Nanobody variants against a DUF2924 domain-containing protein

The starting design is a 115-residue nanobody that sits, mainly through CDR2 and CDR3, on strands and neighbouring loops of a DUF2924 domain-containing protein from Alphaproteobacteria. Every structure and binding outcome here is a computed prediction, not a measurement.

Target sequence: MTELRTIEIDFDVHKRIELARQSFAETPNTVLRRLLQIEGQAHATQVTPSGSRPWASKGVTLPHGTELRMEYNGRVHTGIIQNGAWMVEGDRYTSPSAAAGGVALTKDDKRTNLDGWKYWHIRRPEEAKWIAISSLRR

Starting nanobody: QLQLVESGGGLVQAGGSMRLSCAASRNIKDYSMGWHRQAPGKQRELVAKIVQGVRFYADSVKGRFTISRDNTKNTVYLQMNSLKVEDTAVYYCAAKSLYDYDDYWGQGTQVTVSS

The predicted pose of the binder on its target:
Amino acid sequence: MTELRTIEIDFDVHKRIELARQSFAETPNTVLRRLLQIEGQAHATQVTPSGSRPWASKGVTLPHGTELRMEYNGRVHTGIIQNGAWMVEGDRYTSPSAAAGGVALTKDDKRTNLDGWKYWHIRRPEEAKWIAISSLRR
Amino acid sequence: QLQLVESGGGLVQAGGSMRLSCAASRNIKDYSMGWHRQAPGKQRELVAKIVQGVRFYADSVKGRFTISRDNTKNTVYLQMNSLKVEDTAVYYCAAKSLYDYDDYWGQGTQVTVSS
Repeated sequence: MTELRTIEIDFDVHKRIELARQSFAETPNTVLRRLLQIEGQAHATQVTPSGSRPWASKGVTLPHGTELRMEYNGRVHTGIIQNGAWMVEGDRYTSPSAAAGGVALTKDDKRTNLDGWKYWHIRRPEEAKWIAISSLRR
Repeated sequence: QLQLVESGGGLVQAGGSMRLSCAASRNIKDYSMGWHRQAPGKQRELVAKIVQGVRFYADSVKGRFTISRDNTKNTVYLQMNSLKVEDTAVYYCAAKSLYDYDDYWGQGTQVTVSS
């Protein structure tokens, strides 16, 4: 039932598949099933992408599906909590500061380190309003 | 301005299935799209949400309801299976911008589950 087949692909196809990976442990077959919208029996060898774990750190818990937003130098960056990770602008991060540093650019288009706890706003799935993530820390 | 129109509601027996649709007047790619419901005498509650490919469900509907989106048709669906009398409510489609605070709501569609 789970017999696998081998196909030859060129570098451009391989690159697109790797850019679509959502985790290090995700297999190419799982990525392709998602891209081709094939439902049902997807057997990830280590990590199943259907997880819905919250992200938690420093006494703060953000459920899966929590929306993320920050503004820096006139630019708005958005993301979502997906299975315990900060998914922002196509990249995966493990903390607010890593996510902020991953997307924030100075006026000279240079990367900068930011205290993400000062910049991110969140909206939990059942909440209507954006709140500062810092307000969740005591 | 974004307009949302729900359809697919009506009367259904407990244990049955129903599919709601929400058609948007323009592109919904950058919106958090969701279904909310309000039973008589209760506050409106989130049922399901889809944003950037991530789906969320209230505990009361998890495993029974499925939200999906077709961006080519600017439409969001709610497939409701194994319906219960307590699912009786007016169901509202909502679009919430990720870039500002504008919220858009449909007028609602009645779902009535009879025992």

Numbering is sequential along each chain, and residues are the binder's unless marked as the target's. S32 and K49 make polar contacts with target E67, while V51 and L98 pack against it. CDR2 also covers target I80 and P125, and CDR3 reaches target R69, R123 and W130. Each round alters the parent sequence, the best design so far.

1. Q52 hydrogen-bonds to target T78, while Y99 lies against target V76 and T78 and bonds through its backbone to target R69. True or false: Q52F with Y99R alters predicted binding very little. Result: False; it improves, and both changes are kept. The pose shifts, with F52 covering target T78, G79 and I80 and R99 retaining the R69 and V76 contacts. A flat ring plausibly suits this largely nonpolar patch, though either change could be responsible.

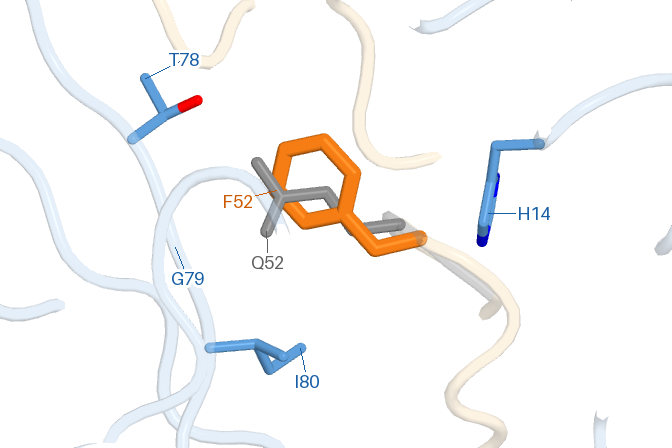
Q52F near target T78, G79 and I80, with the old binder laid onto the new pose (old side chain gray, new orange, target residues blue). These views use one predicted model apiece and draw its polar contacts as dashes; the discussion ignores those that don't recur across predictions.

2. In CDR3, K96 grazes target R123, E127 and A128, and the S97 backbone hydrogen-bonds to target R123. Would K96R with S97T be expected to raise or lower binding? Result: Lower it, most likely. In a shifted pose, R96 bonds to the backbone of target E127 but presses against target R123, and T97 loses the backbone bond. Charge repulsion, the lost bond or both may be the cause.

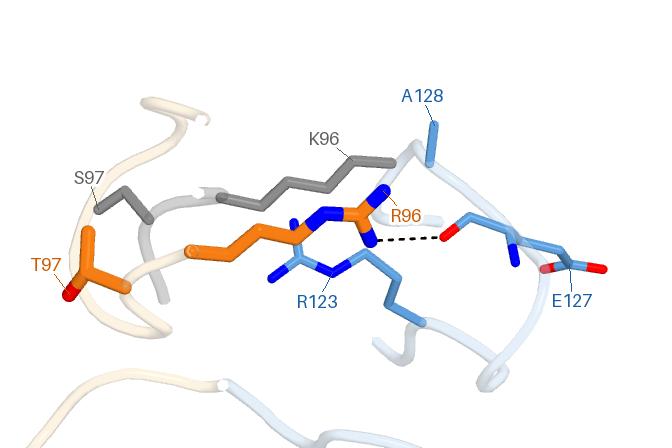
K96R and S97T near target R123, E127 and A128.

3. In CDR2, F52 covers target T78, G79 and I80, and V54 meets target H64, I80 and Q82. How does the variant with F52L and V54N bind compared with the parent sequence? Result: It is predicted to bind far more weakly, with no reliable placement. Losing a ring and adding a polar amide together probably weaken the nonpolar cover over target I80.

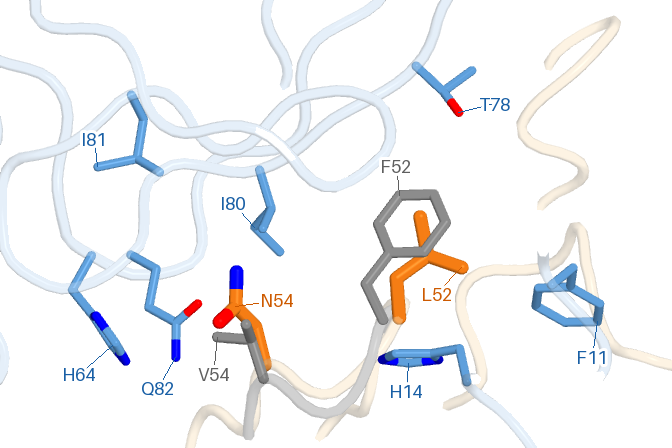
F52L and V54N laid onto the earlier pose, near target H64, T78, I80 and Q82.

4. V51 in CDR2 rests on target I80. Would the V51R variant bind less well than the parent sequence? Result: Yes, far less well in the prediction, which settles on no pose. A long, charged side chain probably cannot fit where the small valine sits.

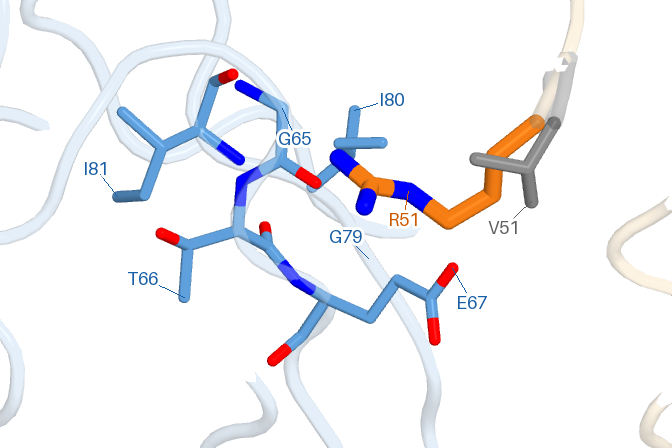
V51R laid onto the earlier pose, near target E67, G79 and I80.

5. In CDR3, R99 contacts target R69 and V76, and Y101 leans on target W130. Would adopting R99M with Y101F improve the design? Result: No, it is predicted to be a lateral move, and the parent sequence stays. Those contacts survive a shift in pose, suggesting that neither the arginine's charge nor the tyrosine's hydroxyl is essential.

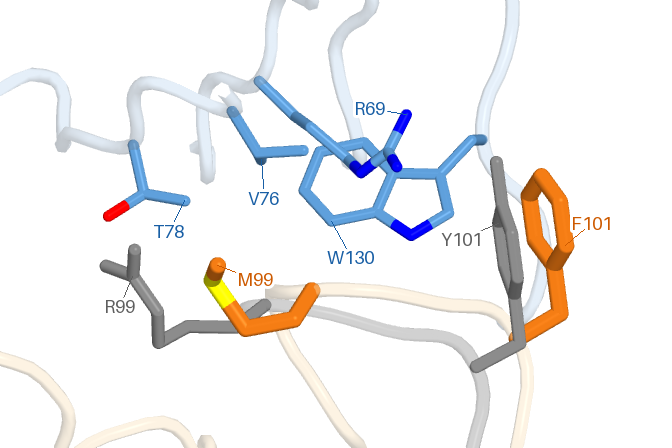
R99M and Y101F near target R69, V76, T78 and W130.

6. S32 in CDR1 hydrogen-bonds to target E67, and the S97 backbone to target R123. True or false: S32T with S97R makes little difference to predicted binding. Result: False; it deteriorates sharply, and no dependable pose emerges. Threonine may crowd target E67, or arginine may repel target R123, but the effects cannot be separated.

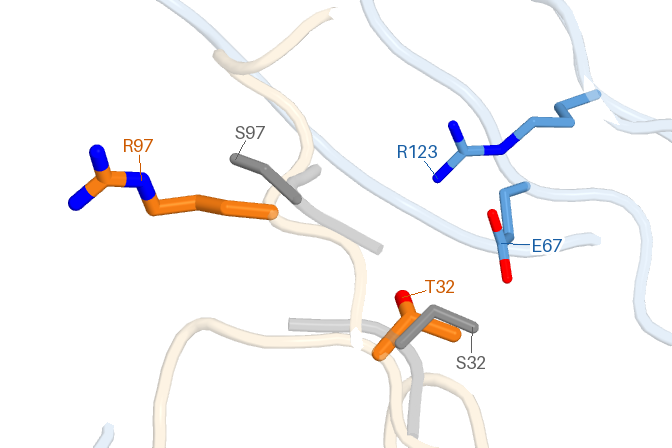
S32T and S97R laid onto the earlier pose, near target E67 and R123.

7. K29 in CDR1 has no lasting target contact, while F56 in CDR2 lies on target P125. Should K29W with F56V raise or lower predicted binding? Result: Lower it, most likely, and the placement becomes uncertain. Valine may be too short to reach the proline, although the bulky tryptophan could also be at fault.

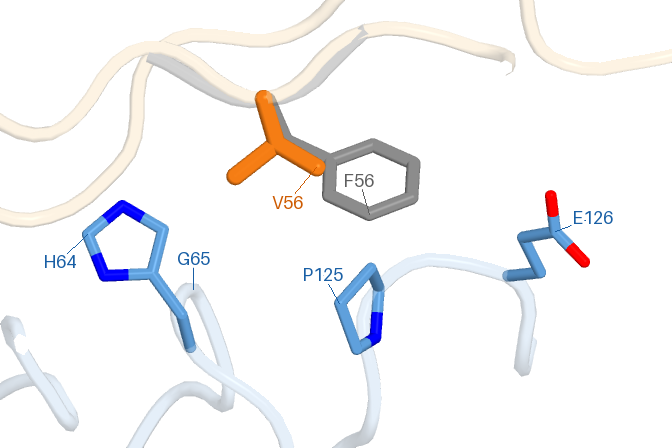
F56V laid onto the earlier pose, near target H64, G65, P125 and E126.

8. D100 in CDR3 only brushes target R69 and W130. How does the D100G variant compare with the parent sequence? Result: It is predicted to bind more tightly, and the change is kept. The pose adjusts, the G100 backbone hydrogen-bonds to target W130, and V51 regains contact with target E67. Lacking a side chain, glycine probably lets the loop bend or approach closely enough to form that bond.

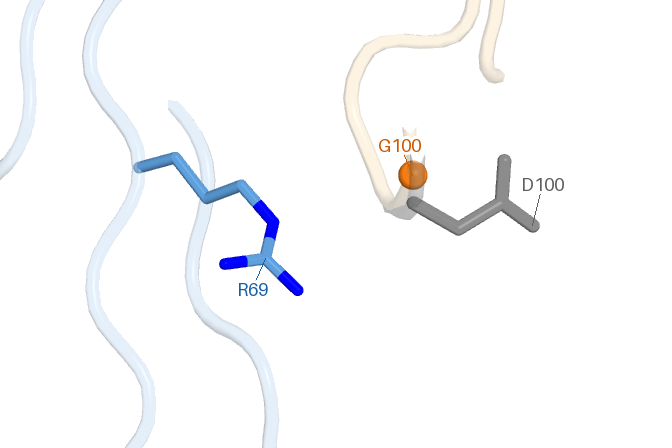
D100G near target R69.

9. F56 still rests on target P125. Would the F56L variant bind less well than the parent sequence? Result: No, it is predicted to bind far better, and the change is carried forward. L56 keeps the proline contact in a shifted pose, while L46 and K49 stop packing there. Leucine may allow better seating than a rigid ring, but the contacts alone do not explain so large a gain.

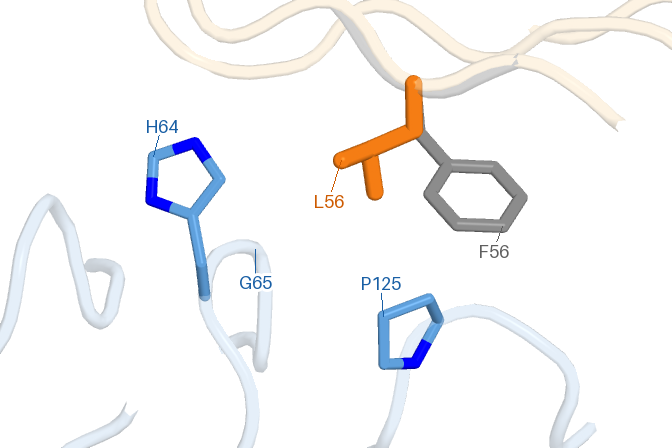
F56L near target H64, G65 and P125, with the old binder laid onto the new pose.

10. S97 bonds through its backbone to target R123. Would swapping the parent sequence for the S97V variant be an improvement? Result: No, it is a large predicted setback, with no trustworthy pose. Although the bond uses the backbone, a branched side chain may crowd or distort the loop, consistent with threonine's loss of that bond in round 2.

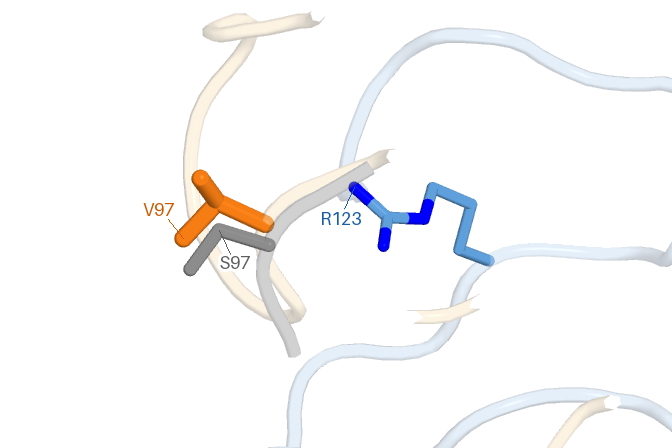
S97V laid onto the earlier pose, near target R123.

11. S32 hydrogen-bonds to target E67, and the G100 backbone to target W130. True or false: S32Q with G100L leaves predicted binding nearly unchanged. Result: False; it falls steeply, and the binder cannot be placed with confidence. Both changes add bulk where space is probably tight.

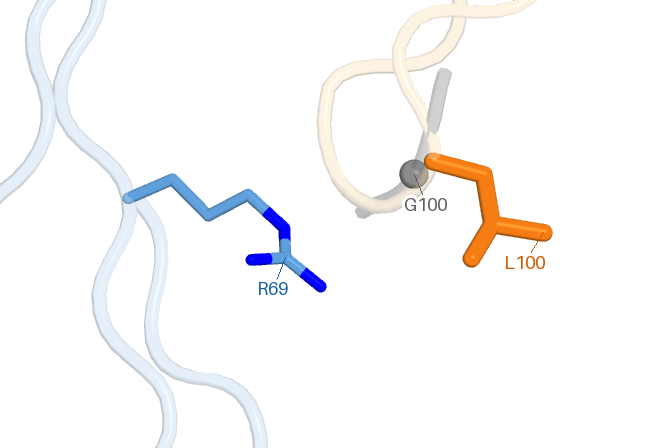
G100L laid onto the earlier pose, near target R69.

12. L56 sits against target P125, and Y101 against target W130. Would L56Y with Y101F be expected to raise or lower binding? Result: Lower it, most likely. The pose shifts and both contacts persist, while Y56 adds a hydrogen bond to target E126 and K49 again packs against target P125. These additions do not explain the loss. Since Y101F was tolerated alongside R99M, the return of a ring at 56 is the likelier cause.

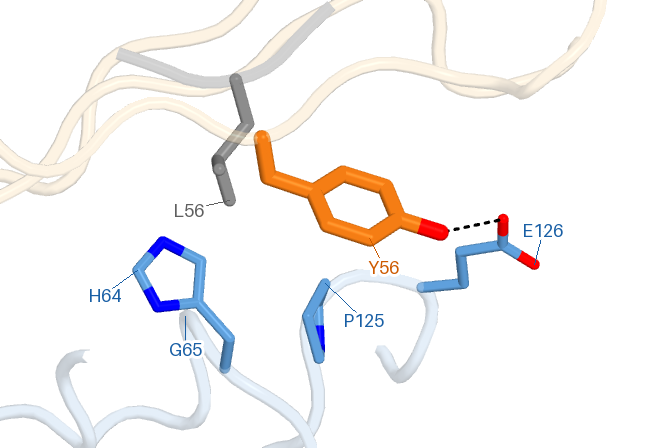
L56Y near target H64, G65, P125 and E126.

13. Y57 in CDR2 makes no consistent target contact, while Y101 meets target W130. How does the variant with Y57W and Y101R compare with the parent sequence? Result: It is predicted to bind far more weakly. Neither new residue holds a steady contact. Lost aromatic packing is the simplest explanation, though W57 could act indirectly.

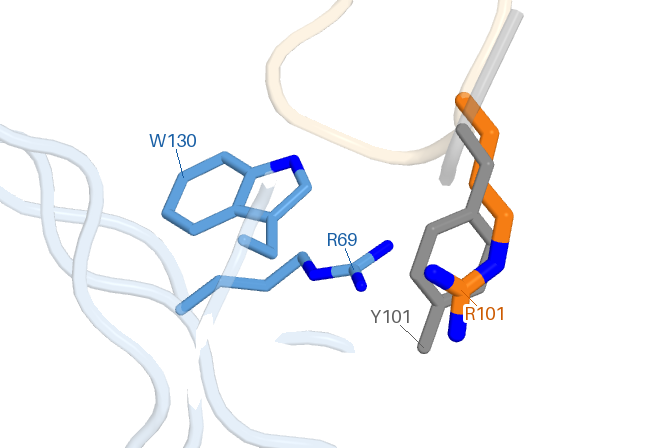
Y101R near target R69 and W130.

14. G100 supplies a backbone bond to target W130. Would the G100I variant bind less well than the parent sequence? Result: Yes, modelled binding is far weaker. I100 loses the bond and only skims target W130, although L98 now packs there. This single change supports the idea that the loop needs glycine's small size or flexibility.

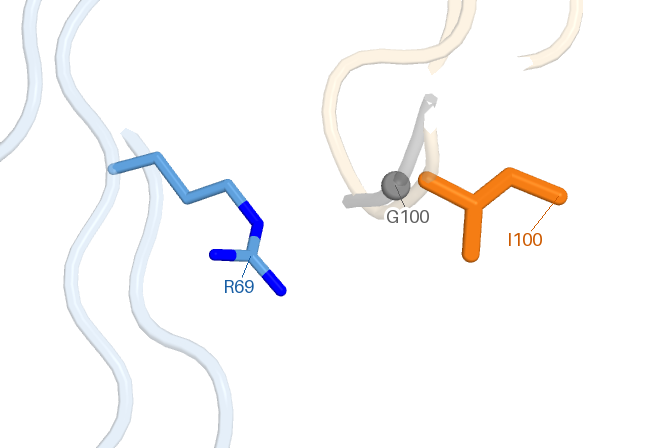
G100I near target R69.

15. G100 and Y101 both engage target W130, by backbone bond and packing respectively. Would adopting G100L with Y101I improve the design? Result: No, a large setback is predicted. In a shifted pose, L100 scarcely reaches target W130 and I101 has no stable contact. L98 picks up contact with the tryptophan, apparently too little to compensate.

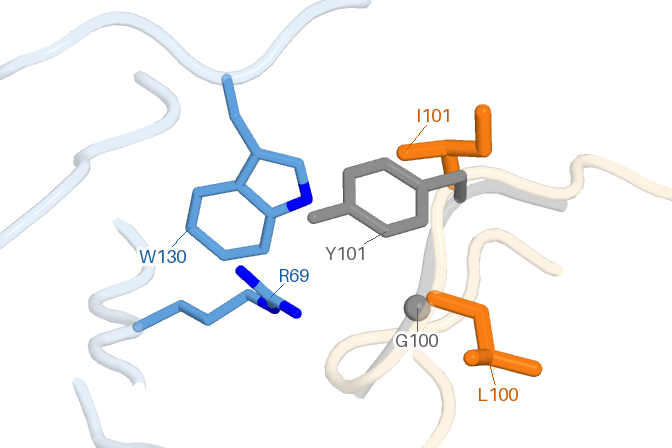
G100L and Y101I near target R69 and W130.

16. R55 in CDR2 has no persistent target contact in the parent sequence. True or false: R55K alters predicted binding very little. Result: True, and the parent sequence stays. K55 is equally unengaged and keeps the positive charge, which probably explains the tie.

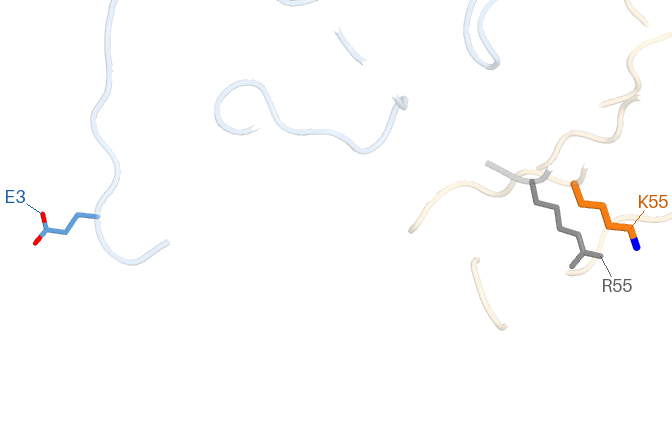
R55K shown with target E3.

17. F52 lies across target T78, G79 and I80. Would F52Y be expected to raise or lower binding? Result: Neither; it would likely stay about the same, so F52 remains. Y52 hydrogen-bonds to target T78 and still covers G79 and I80. K96 gains a bond to the backbone of target A128 but meets the like charge of target R123. The shared ring probably matters more than the hydroxyl.

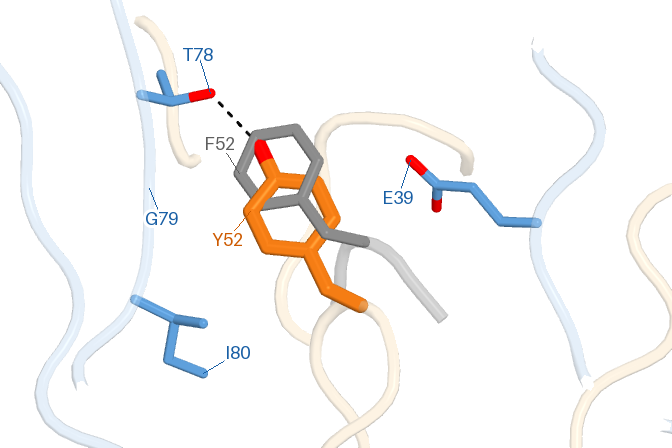
F52Y near target T78, G79 and I80.

The best design comes from round 9 and carries Q52F, F56L, Y99R and D100G. It has a confidently modelled interface and is predicted to bind far better than the start.

Final nanobody: QLQLVESGGGLVQAGGSMRLSCAASRNIKDYSMGWHRQAPGKQRELVAKIVFGVRLYADSVKGRFTISRDNTKNTVYLQMNSLKVEDTAVYYCAAKSLRGYDDYWGQGTQVTVSS

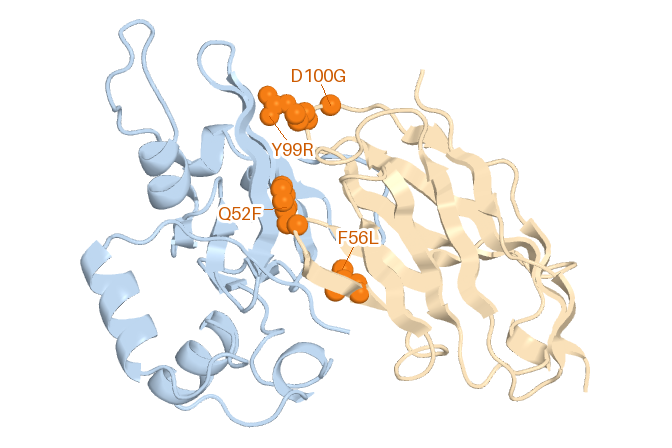
The final complex, with the target pale blue, the binder pale orange and side chains that differ from the start as orange spheres.

The predictions favor a largely nonpolar CDR2 face: compact V51 and V54 around target I80, an aromatic ring at 52 over target T78 to I80, and leucine at 56 against target P125. S32 and K49 give target E67 a hydrogen bond and a salt bridge. In CDR3 they favor preserving backbone bonds from 97, 99 and 100 to target R123, R69 and W130, with serine at 97, glycine at 100 and an aromatic residue at 101. Positions 55 and 99 allow some variation. The predictions argue against arginine at 51, rings at 56 and added bulk at 97 or 100. Less certainly, because these came only in paired changes, they also discourage enlarging S32, making 54 polar and placing arginine beside target R123.